# Side-chain swaps in a nanobody against a DUF2262 domain-containing protein

Target, a DUF2262 domain-containing protein: MARFNFTQDPEEPDLWAAENVPAGDGRPPIHVMIQTDGEEPDSGASKVVKGIIDNLDDHILAAAEFLLDNYSYEHCKKLGIEDDQLLQEETAEAMAEKAVLRALWLFDEDGDGYELWFTLPWDPVHTYDVEFEDGAPVSCSVND

Starting nanobody, numbered sequentially: EVQLVESGGGLVQAGGSLRLSCVASGISSSLYLMAWYRQPPGNERDWVATIIPDGTYYADSVKGRFTVSRDNAKNTLYLQMNSLEPEDTATYYCWDLLLRIWGQGTLVTVSS

Backbone model:
């Protein structure tokens, strides 16, 4: 993994972000945001981020269970999306293959809580945020 | 505090063109996941277009007429609106999907 280059937001001093963070083979780079108390994220925060990224396959598969709750075949057909671009089976594995991870948001430097933010190829209107506590997903929020 | 500021709205005749701008402040890296919405008078906000790293997406009502783009060096999101129709009359807002913030809006009026 490349070293993380967090930049402090000039308008929100507690917010630090890293762009174009590699997310592993075959995945587009992601945006990483971290909430601090105004100080630069330390090496501990970088280790938390690296640990999540190194285990993304497991995280994404676990998140996919929650993403499925927001999947509607009927809605996708109304948007004109071709059947071969939709889930062939409504399983976590199929959803994990289609969902695109866009961002990681750490609520604090210790990594006690964080979110993985996804887009779905058939839904250009929403982000799908799966909250993790203690390394396990606990909820999914759909945001527009 | 992060802010989005739209500009470029105004009065235009049907068939005309306008380019809207949305300038982001407060986040050195933003414009990653951005969208345009519009609110016709007396109606709810409607999705218009989304730009994300993999591509651009448009509501059916604007496909072929509107183009969303961005210039990261200027921290600015654009909406090019061609072949405007009276039904495009609305206040146009930019939306940051990542930060969940709205701009203040810019009014577009298309006269017949």

All structures and binding effects here come from computation, not measurement.

## I27W+S29A

In the binder's CDR1, I27 rests against target D9, while S29 has no stable partner. Under I27W+S29A, predicted binding is better, and this design becomes the baseline. W27 keeps target D9 and adds A17, whereas A29 stays unengaged. The larger ring probably supplies the gain, although the swaps are not tested separately.

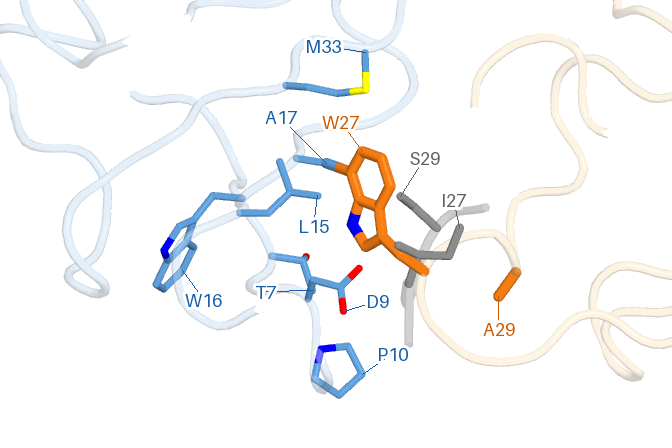
I27W+S29A near target D9 and A17, with old side chains gray, new ones orange and target residues blue. Each close-up shows one of several predicted models, with close polar atoms joined by dashes; only those that persist from model to model count as bonds in the text.

## S28Y

The neighboring CDR1 residue, S28, makes no lasting target contact. S28Y is a predicted improvement on the baseline and is kept. Y28 lies against target A17, A18, E19, H31 and M33, hydrogen-bonding to H31 and the backbone of A18 and E19. Tyrosine appears to cover unused surface while its hydroxyl anchors the ring.

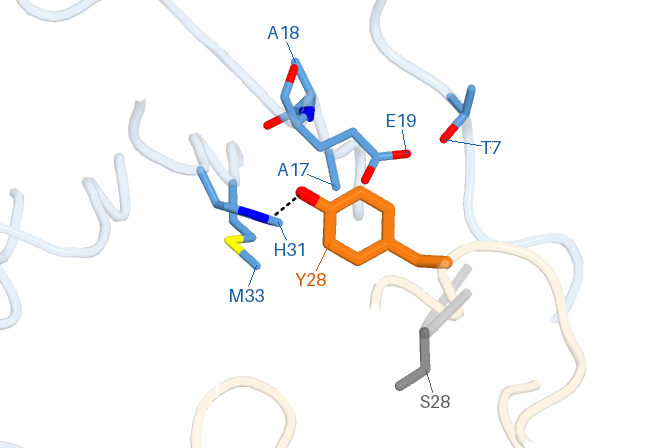
S28Y, with the old binder overlaid on the new pose, beside target A17, A18, E19, H31 and M33.

## W27I+Y28F

Binder W27 now spans target T7 through P10, L15 and A17 and hydrogen-bonds to D9, while Y28 holds the patch around target E19. Carrying W27I+Y28F, the binder is expected to attach far less firmly, so the baseline stands. I27 reaches only target T7 and P10. F28 loses the tyrosine's hydrogen bonds and shifts toward the surface the tryptophan vacates. Either loss could contribute.

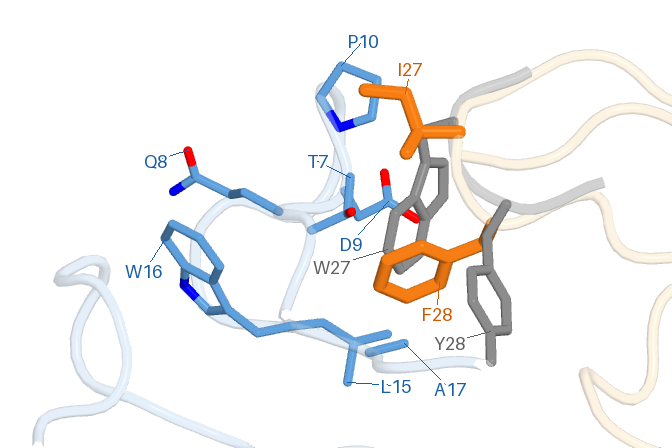
W27I+Y28F with target T7 through P10 and L15 through A17.

## L97V+L99M

In CDR3, L97 grazes target W117, P124, V125 and T127, and L99 brushes target M33. In silico, L97V+L99M should lower affinity sharply, and it is dropped. V97 only skims target T127, and M99 has no stable contact. Binder Y28 also loses target M33, and binder Y32 its hydrogen bond to target R102. The leucines may help position CDR1, since their own light contacts hardly explain the drop.

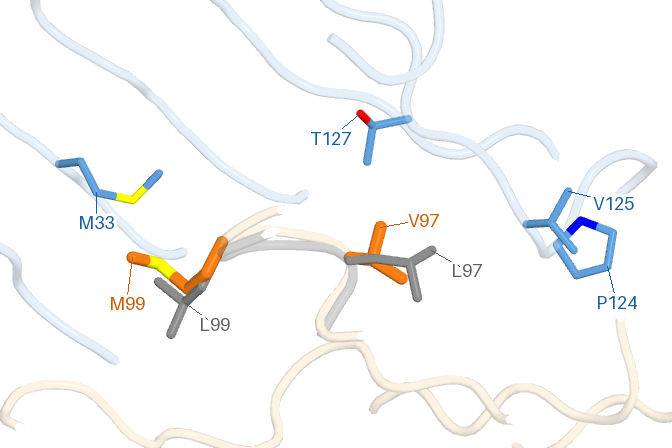
L97V+L99M with target M33, P124, V125 and T127.

## Y32D+I52L

CDR1 residue Y32 contacts target H31 and R102 and hydrogen-bonds to the backbone of P29 and R102. CDR2 residue I52 just reaches that arginine. Against the baseline, Y32D+I52L likely wins on predicted binding, and both swaps are carried forward. D32 touches and hydrogen-bonds to target H31, while L52 settles against R102. Closer packing or added negative charge near the arginine could account for the gain.

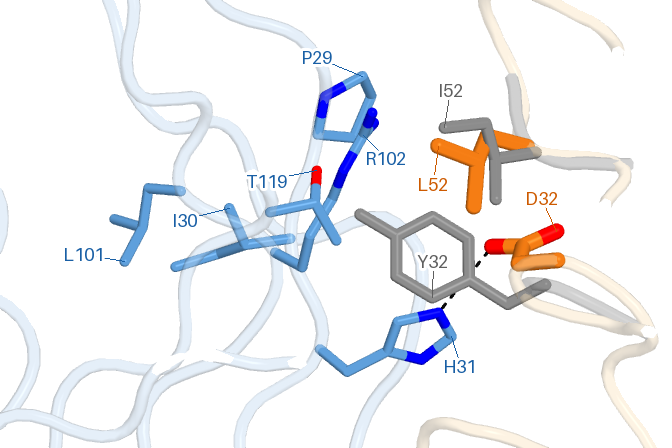
Y32D+I52L with target P29, H31 and R102.

## L98I

CDR3 residue L98 sits against target H31, M33 and W117. In the model, L98I seems inconsequential for binding and is not adopted. I98 keeps target H31 and M33 but loses W117, and binder Y28 loses target M33. The site apparently tolerates different branching in a hydrophobic side chain of equal size.

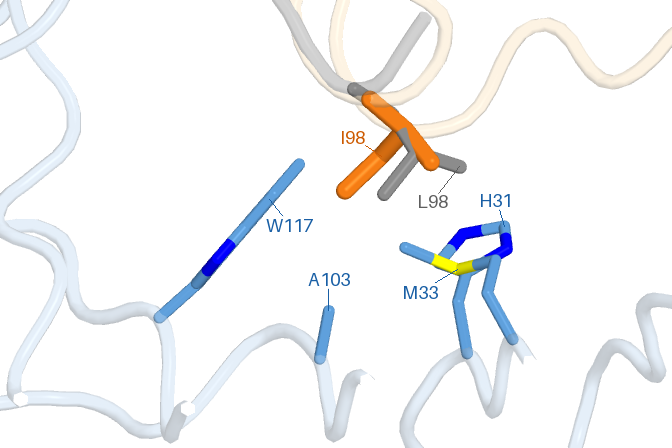
L98I with target H31, M33 and W117.

## T50D+Y57F

CDR2 residues T50 and Y57 both touch target P124, and T50 hydrogen-bonds to its backbone. Under T50D+Y57F, predicted binding is far worse, and the baseline stays. The complex cannot be modelled reliably, so contacts offer no explanation. One possibility is that charged aspartate cannot replace threonine as a hydrogen-bond donor, though the lost tyrosine hydroxyl may also matter.

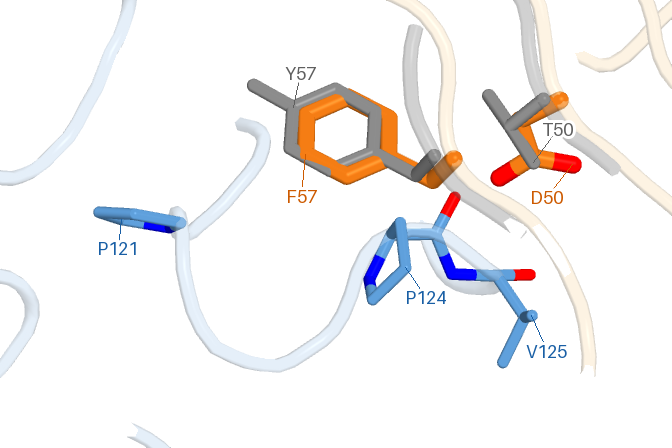
T50D+Y57F with target P121, P124 and V125.

## D32F+R100T

Binder D32 hydrogen-bonds to target H31. In CDR3, R100 forms a salt bridge with target D129, hydrogen-bonds to T127 and lies along W117 and N143. D32F+R100T is a large computed regression and is discarded. F32 touches target H31 and R102 without a hydrogen bond, and T100 retains only N143. Binder Y28 also loses its backbone bonds to target A18 and E19. Lost polar pairing is the likely cause, but neither swap is isolated.

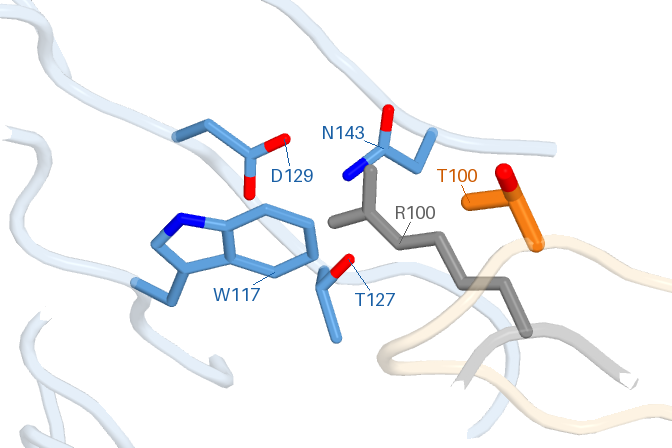
R100T with target W117, T127, D129 and N143.

## W27I+L33I

In CDR1, W27 covers the target loop from T7 to P10, and L33 leans on target R102. Carrying W27I+L33I, the binder is predicted to attach much less firmly, and neither swap is kept. I33 still meets the arginine, but I27 retains only target T7, and binder Y28 loses its bonds to the target backbone. The contacts suggest the missing indole matters, without excluding a cost from I33.

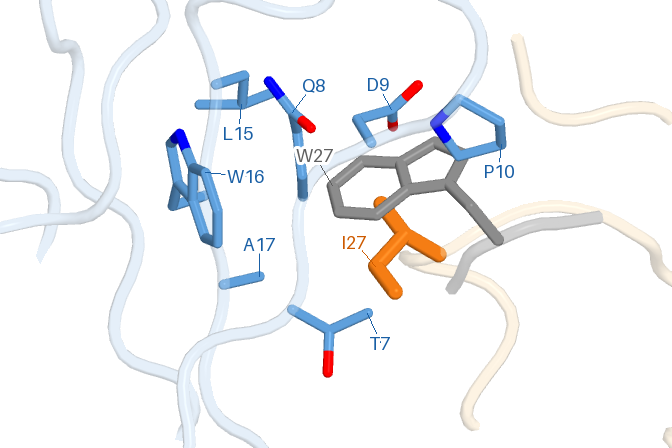
W27I with target T7 through P10, L15 and A17.

## D54A

CDR2 residue D54 forms a salt bridge with target R102. In silico, D54A should lower affinity greatly, so the aspartate stays. A54 finds no stable partner, and binder Y28 and D32 each lose contacts. New interactions of binder W27 with target T7 and binder P53 with target R102 do not compensate. This single swap points to the charge pair as an anchor.

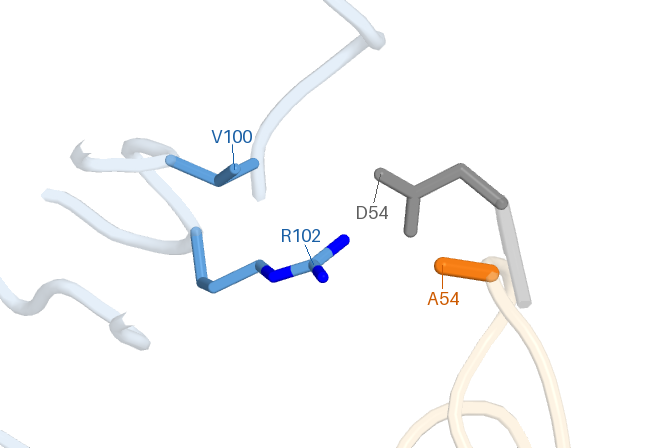
D54A with target V100 and R102.

## L31T+L98I

CDR1 residue L31 has no persistent contact, while binder L98 meets target H31, M33 and W117. L31T+L98I likely ties on computed binding, leaving the baseline unchanged. T31 is also unengaged, and the contact losses match those of L98I alone. Binder position 31 appears to contribute little.

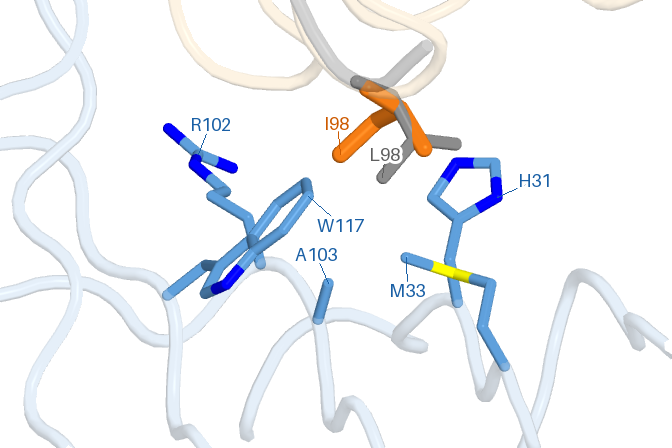
L98I with target H31, M33, R102 and W117.

## L52M+L98I

Binder L52 rests on target R102, and binder L98 on target H31, M33 and W117. L52M+L98I seems to leave modelled binding about the same and is not retained. M52 keeps the arginine and extends to target T119, while I98 behaves as before. Methionine evidently substitutes for leucine, with no clear benefit from its reach.

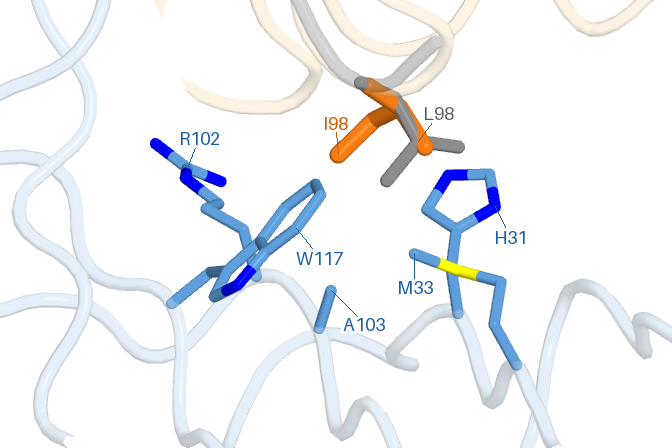
L98I amid target H31, M33, A103 and W117.

## W27Y+L52V

Binder W27 covers the target loop around D9, and binder L52 adjoins target R102. Under W27Y+L52V, predicted binding is far worse, and the pair is rejected. V52 still touches the arginine, but Y27 reaches only target P10. Binder Y28 loses its bonds to the target backbone, although binder E1 gains a hydrogen bond to target E11. An aromatic ring alone may be insufficient at position 27, though the shorter valine could share responsibility.

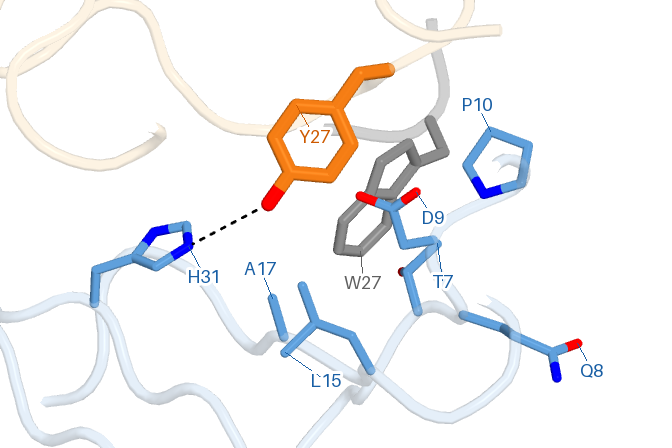
W27Y with target T7 through P10, L15 and A17.

## P53W+L98V

CDR2 residue P53 lightly contacts target R102, and binder L98 lies against target H31, M33 and W117. P53W+L98V is a large predicted regression and is set aside. No dependable bound structure emerges to explain it. Replacing proline with bulky tryptophan might distort CDR2, or valine might underfill the leucine's site.

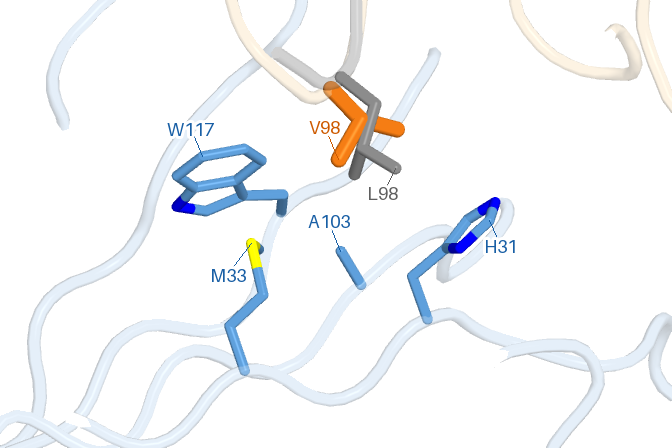
L98V with target H31, M33, A103 and W117.

## L33F

Binder L33 lies against target R102. Carrying L33F, the binder is expected to attach far less firmly, so leucine remains. F33 keeps the arginine and adds target H31, but binder Y28 loses its contact with target A18 and its backbone bonds to A18 and E19. The larger ring probably pushes CDR1 out of its favored position.

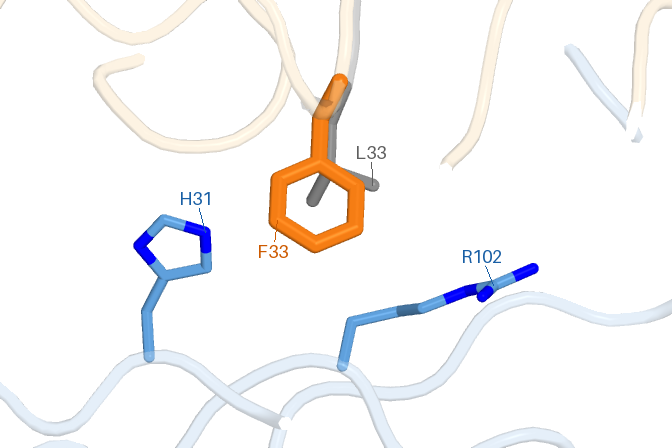
L33F with target H31 and R102.

## L97F

In the current baseline, CDR3 residue L97 contacts target T127. In silico, L97F should not appreciably alter affinity, and it is not kept. F97 touches target V125 as well as T127, suggesting room for a ring but little reward for filling it.

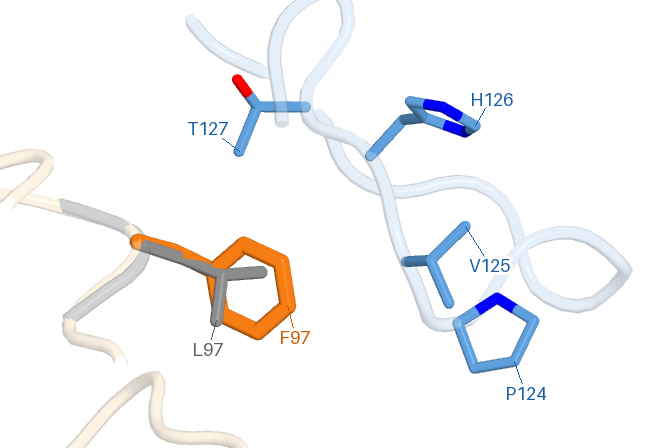
L97F with target P124, V125, H126 and T127.

## I27W+S28Y+S29A+Y32D+I52L

The best design combines these swaps. Its interface is confidently modelled, and its predicted binding is far better than that of the starting nanobody.

Final sequence: EVQLVESGGGLVQAGGSLRLSCVASGWYASLDLMAWYRQPPGNERDWVATILPDGTYYADSVKGRFTVSRDNAKNTLYLQMNSLEPEDTATYYCWDLLLRIWGQGTLVTVSS

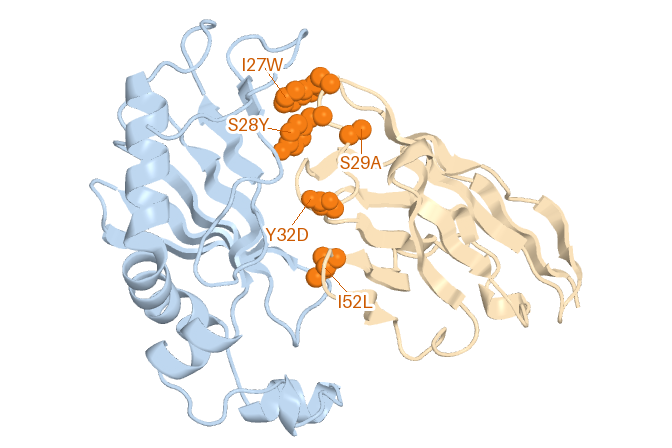
The final complex, with the target pale blue, the binder pale orange and side chains that differ from the start as orange spheres.

The predictions favor two large CDR1 aromatics: W27 across the target's T7–P10 loop, and Y28 hydrogen-bonded to target A18, E19 and H31. They also favor complementary charges, with binder D54 paired to target R102 and, less directly tested, binder R100 to target D129. Around target H31 and R102, the preferred binder combination is a small acidic D32, an aliphatic L33, and leucine or methionine at 52. Binder W47, T50 and Y57 hold target P124, with T50 supplying a hydrogen bond.

On the binder, position 98 accepts leucine or isoleucine, 97 leucine or phenylalanine, and 31 leucine or threonine. The predictions disfavor removing the charge at 54 or placing phenylalanine at 33. Paired swaps also argue against smaller side chains at 27, hydroxyl loss at 28, 50 or 57, and valine at 52, 97 or 98. Added contact is not expected to help when it costs Y28 its hydrogen bonds to the target backbone.